Side-chain requirements of a minibinder against DnaC

The target is the DNA replication protein DnaC from candidate-phyla bacteria, possibly a single domain of it. Its site is a set of strands and adjoining loops, rich in arginine and histidine.

Target sequence: MENALAKIKSNPVSAQVYERLVKELEKLGSYEVENKKTSLHIVHSRAFLGVHPRKHGILLNIVTSEPLENERLKKVERVSANRYHNEILVTTPSEIDEMLQGWLELAYSLTSN

Starting sequence of the 92-residue minibinder: MFDELIRLFRKARENAEERDEGLYQEIRRMVKRVLGAVGPRRRRGAYREMLMVHQNTEAFLKYPDYFNLQDLRDYFQEMAELVEKAKRLYLA

Structures and effects on binding are both computed, and neither has been tested experimentally.

The binder meets the site with helices 3 and 4 and the loop between them. Each variant is made from, and compared with, the best design so far, called the parent sequence. Target residues are labelled as such, and all others belong to the binder.

1. With K11E and N56Q, binding is expected to increase, and both are carried forward. On helix 3, Gln56 keeps the asparagine's hydrogen bond to target Arg78 and contact with target Val79, and now also packs against that arginine, plausibly through its extra methylene. Position 11 makes no stable contact, although neither substitution is tested alone.

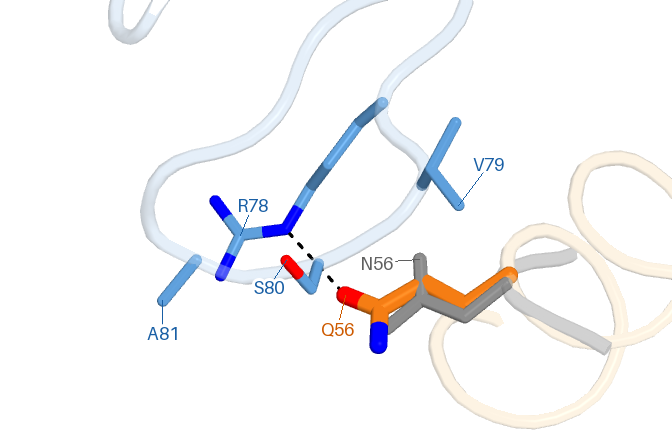
N56Q beside target Arg78 and Val79, with the old side chain gray, the new one orange and target residues blue. Dashes in these pictures mark polar contacts in a single prediction; some don't hold up in repeat predictions, and the text doesn't count them.

2. For F67S with Y75W, the prediction is strongly unfavorable. In the parent sequence, Phe67 in the loop and Tyr75 on helix 4 both cover target Val79. The variant cannot be placed reliably; serine may leave too little nonpolar surface there.

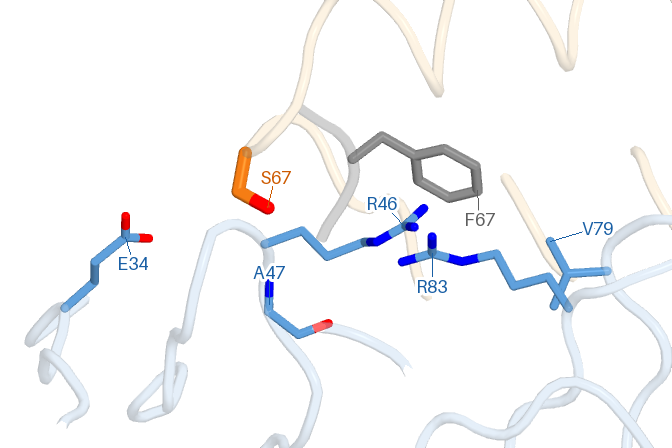
F67S, overlaid on the parent pose, near target Val79 and Arg83.

3. The computed change for Q56H with D71S is a large decrease in binding. No dependable pose emerges. Serine cannot reproduce Asp71's salt bridges from helix 4 to target Arg46 and Arg83, and histidine may forfeit the hydrogen bond to target Arg78.

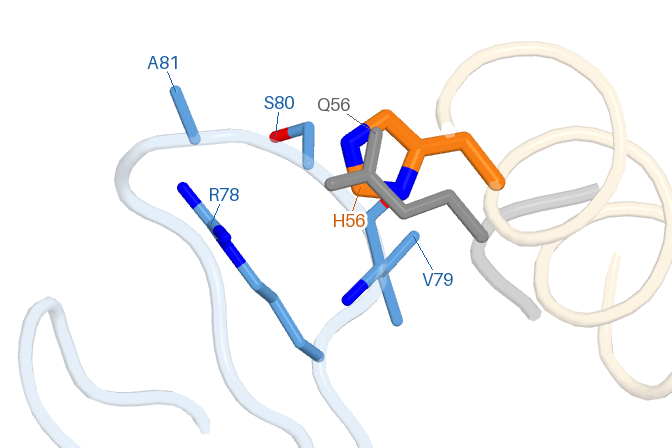
Q56H beside target Arg78 and Val79.

4. If Y75W and A92S are introduced, predicted binding improves, and both join the parent sequence. Trp75 gives up the tyrosine's contact with target Ser80 but still packs against target Val79 and adds a hydrogen bond to its backbone, for which the indole NH is well suited. Position 92 has no stable contact. This result points to F67S as the liability in variant 2.

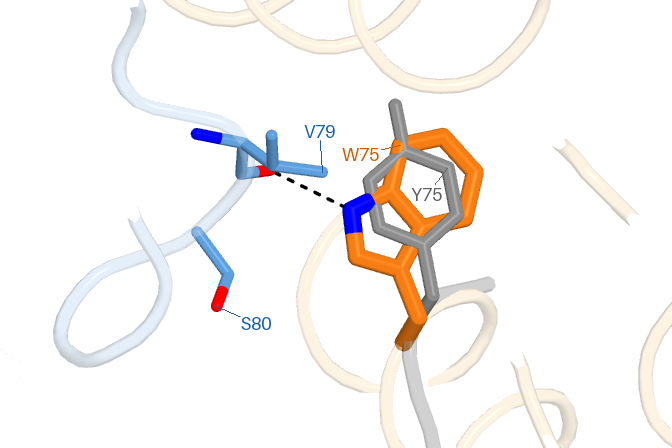
Y75W beside target Val79 and Ser80.

5. When D71I and E78V are modeled, the complex is greatly destabilized. Its geometry is uncertain, but both helix 4 carboxylates are gone. Isoleucine cannot pair with target Arg46 and Arg83, nor can a valine side chain replace Glu78's hydrogen bond to the backbone of target Ala81.

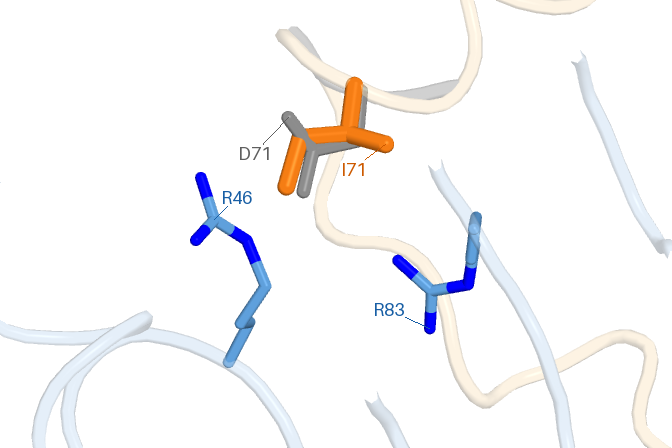
D71I, overlaid on the parent pose, near target Arg46 and Arg83.

6. Against the parent sequence, Q56V with F67Q loses heavily on predicted affinity. No credible placement is found. Valine removes the amide that bonds to target Arg78, while glutamine removes the ring lying against target Val79 and Arg83; either could be responsible.

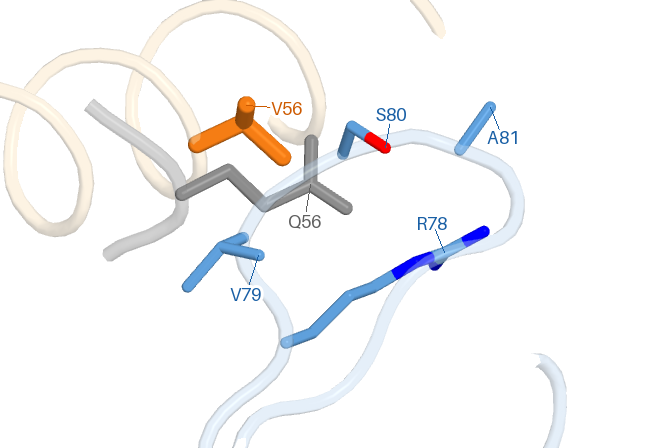
Q56V beside target Arg78 and Val79.

7. With F60M and Y63Q, binding is expected to fall sharply. Met60 contacts target Val79 more fully than phenylalanine does, but Gln63 only grazes target His52, against which the tyrosine rests. Ala59 and Trp75 also lose their packing on target Val79, suggesting that the losses outweigh the local gain.

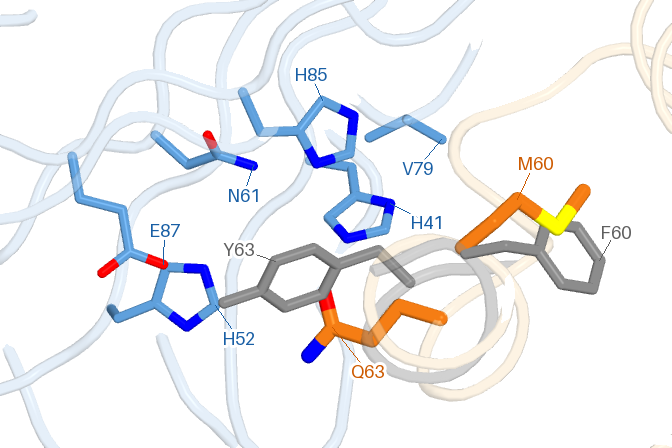
Y63Q and F60M near target His41, His52 and Val79.

8. For N68I with E78N, the binding prediction is strongly unfavorable. Ile68 turns a marginal loop contact into packing against target Arg46, whereas Asn78, perhaps too short, loses the glutamate's hold on target Ser80 and Ala81. Gln56 also disengages from target Arg78.

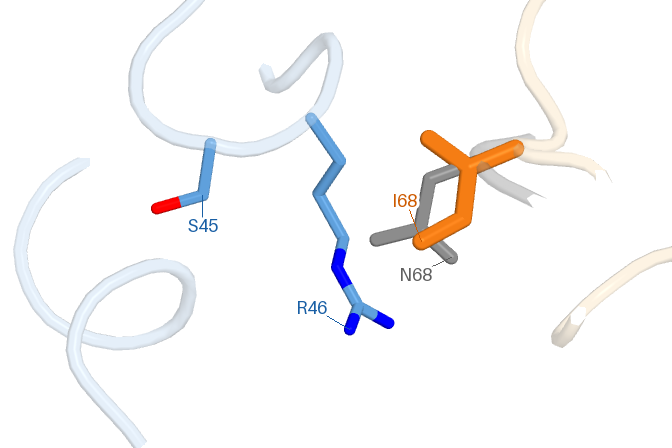
N68I beside target Ser45 and Arg46.

9. The computed effect of Q56H with W75F is a large drop in binding. His56 packs along target Arg78, Val79 and Ser80, but bonds to the valine's backbone instead of the arginine. Phe75 lacks the indole's hydrogen-bond donor and scarcely reaches target Val79, so both substitutions may contribute.

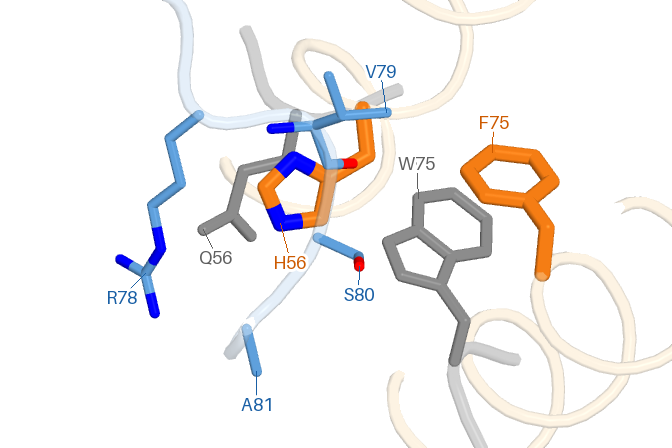
Q56H and W75F near target Arg78, Val79 and Ser80.

10. If Y63A and E78F are introduced, predicted binding is severely impaired. Ala63 loses the ring contact with target His52, and Phe78 trades the hydrogen bond to target Ala81 for packing along target Arg78, Val79 and Ser80. The binder shifts, rearranging the contacts of Gln56, and the added nonpolar surface apparently fails to compensate.

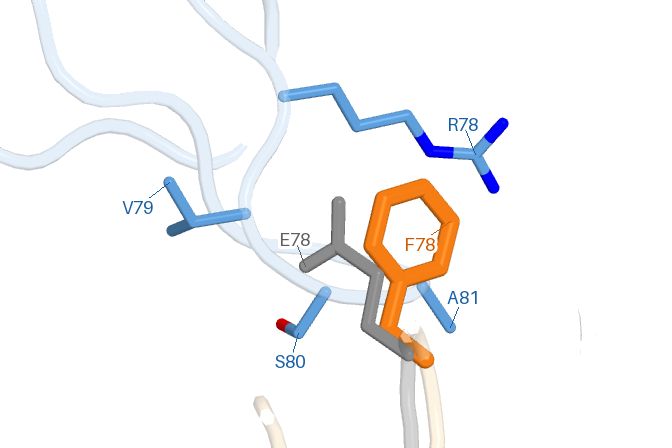
E78F near target Arg78, Val79 and Ser80, with the parent overlaid on the new pose.

11. When W75Y and L82I are modeled, the complex is destabilized. Tyr75 regains contact with target Ser80 but loses the backbone hydrogen bond to target Val79, while position 82 makes no stable contact. Together with variant 4, this suggests a preference for tryptophan.

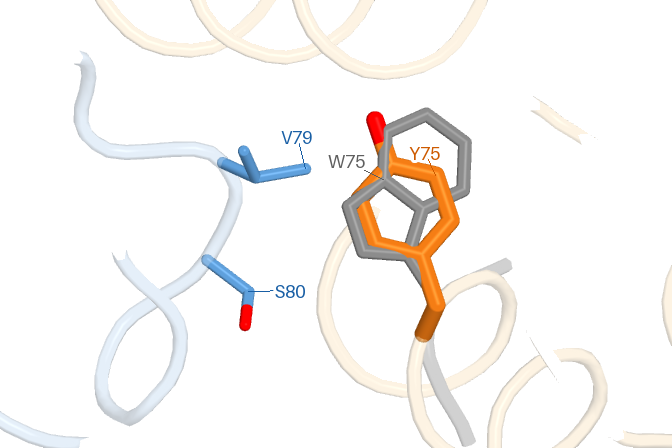
W75Y beside target Val79 and Ser80.

12. Against the parent sequence, E18N with D71E wins on predicted affinity, and both are retained. Position 18 has no lasting contact, and Glu71 keeps the aspartate's salt bridges to target Arg46 and Arg83. Its greater reach may let the loop settle differently: Tyr63 gains a hydrogen bond to target Glu87 and Tyr66 packs against target His52. Other loop contacts are lost, however, so the explanation is tentative.

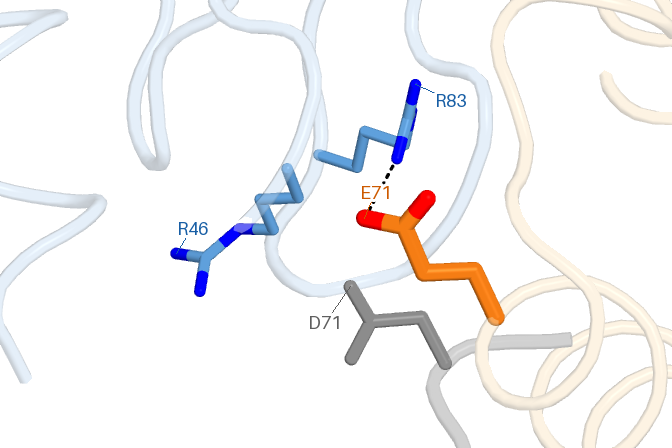
D71E beside target Arg46 and Arg83.

13. With M52H and K62R, binding is expected to stay about level, and the parent sequence stands. His52 meets target Arg78 more fully than methionine does. Arg62 adds packing while preserving the lysine's salt bridges to target Glu77 and Glu87, and it remains near the like charge of target Lys75. Either basic residue seems adequate here.

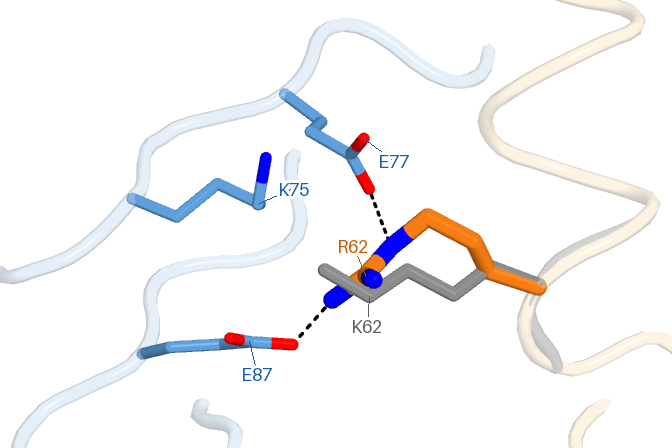
K62R beside target Lys75, Glu77 and Glu87.

14. For Y63L with Y66R, the prediction is strongly unfavorable. No reliable pose results. In the parent sequence, Tyr66 nestles among target His41, Gly50, His52, Asn61 and Val63, hydrogen bonding to target His52 and Asn61. A flexible, charged arginine probably suits this surface poorly, and Leu63 lacks the hydroxyl that engages target Glu87.

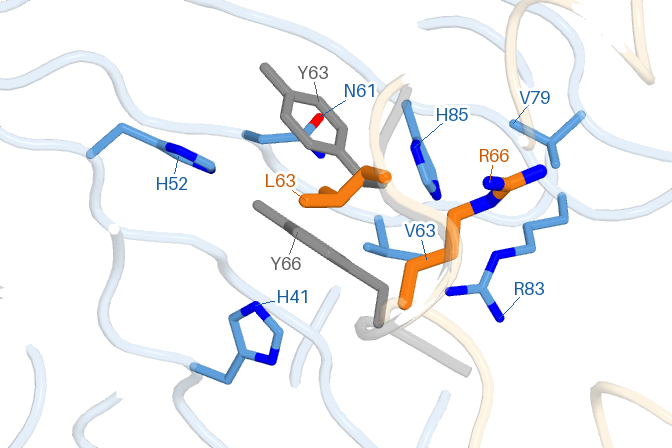
Y66R and Y63L, overlaid on the parent pose, near target His41, His52 and Asn61.

15. The computed change for A59G with D65R is a steep loss of binding. The binder's position is unresolved. Glycine removes the methyl group touching target Glu77 and Val79 and may loosen helix 3. Arginine replaces an aspartate lying against target His41 and could be repelled by target Lys36.

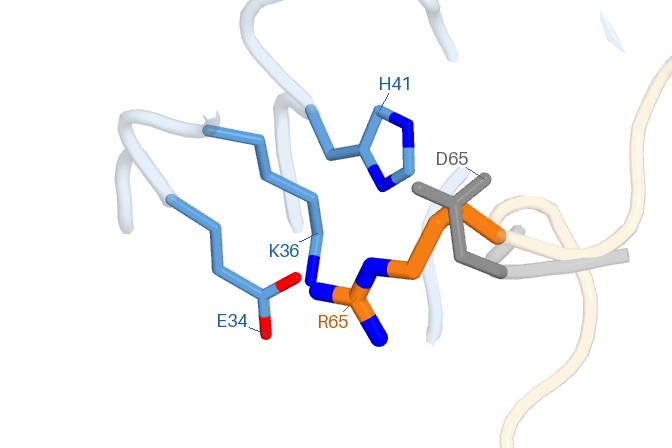
D65R, overlaid on the parent pose, near target Glu34, Lys36 and His41.

16. If F67D and E71D are introduced, predicted binding deteriorates greatly. There is no trustworthy pose. Because earlier parent sequences accommodate Asp71, the likelier cause is the exchange of Phe67 for a carboxylate, which would be costly to bury against target Val79.

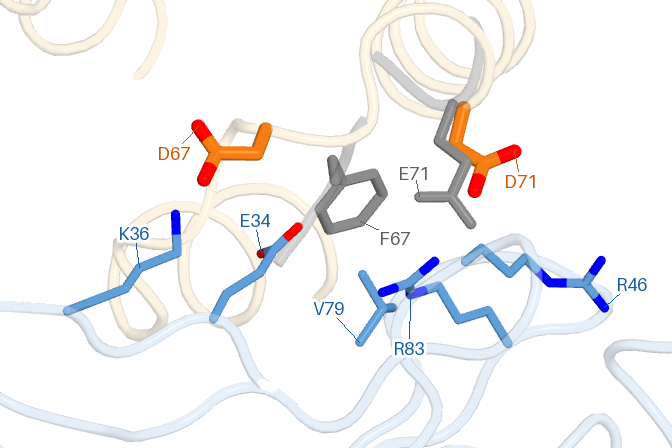
F67D and E71D, overlaid on the parent pose, near target Arg46, Val79 and Arg83.

17. When N68D and E78N are modeled, the complex is strongly destabilized. Position 68 remains peripheral, while Asn78 loses contact with target Ser80 and Ala81, and Gln56 releases target Arg78. The resemblance to variant 8 implicates E78N without isolating it.

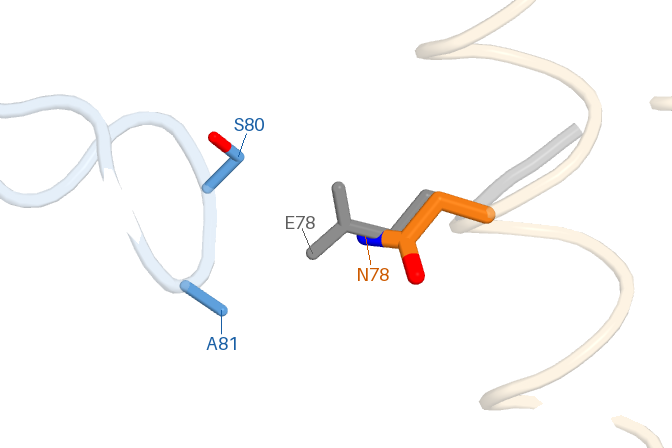
E78N near target Ser80 and Ala81.

18. Against the parent sequence, F60Y with E78R loses by a wide margin on predicted affinity. Tyr60 reaches target Ser80, whereas phenylalanine only brushes target Val79, but the new arginine finds no stable partner. The binder shifts, and Gln56 loses its contacts with target Arg78 and Val79. Charge reversal near a basic part of the target may contribute.

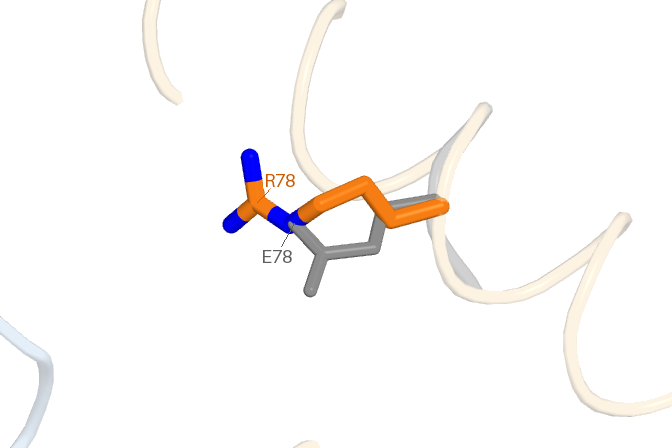
E78R, with the parent overlaid on the new pose.

The best design is variant 12, which carries K11E, E18N, N56Q, D71E, Y75W and A92S. Its interface is modeled with confidence, and it is predicted to bind far better than the starting design.

Final sequence: MFDELIRLFREARENAENRDEGLYQEIRRMVKRVLGAVGPRRRRGAYREMLMVHQQTEAFLKYPDYFNLQELRDWFQEMAELVEKAKRLYLS

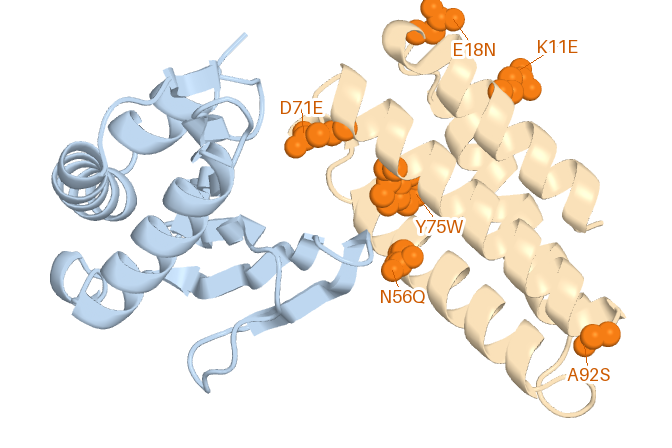
The final complex, with the target pale blue, the binder pale orange and side chains that differ from the start as orange spheres.

The predictions favor a binder that surrounds target Val79 with Gln56, Ala59, Phe67 and Trp75, the glutamine bonding to target Arg78 and the tryptophan to the valine's backbone. In the loop, they favor Tyr63 and Tyr66 against target His52 and Asn61. Around these contacts, they favor an acid at 71, preferably glutamate, for target Arg46 and Arg83; lysine or arginine at 62 for target Glu77 and Glu87; and Glu78 for the backbone of target Ala81. Although the evidence comes from paired substitutions, it argues against removing the loop's aromatic rings, neutralizing position 71, replacing Glu78, or placing a positive charge at 65.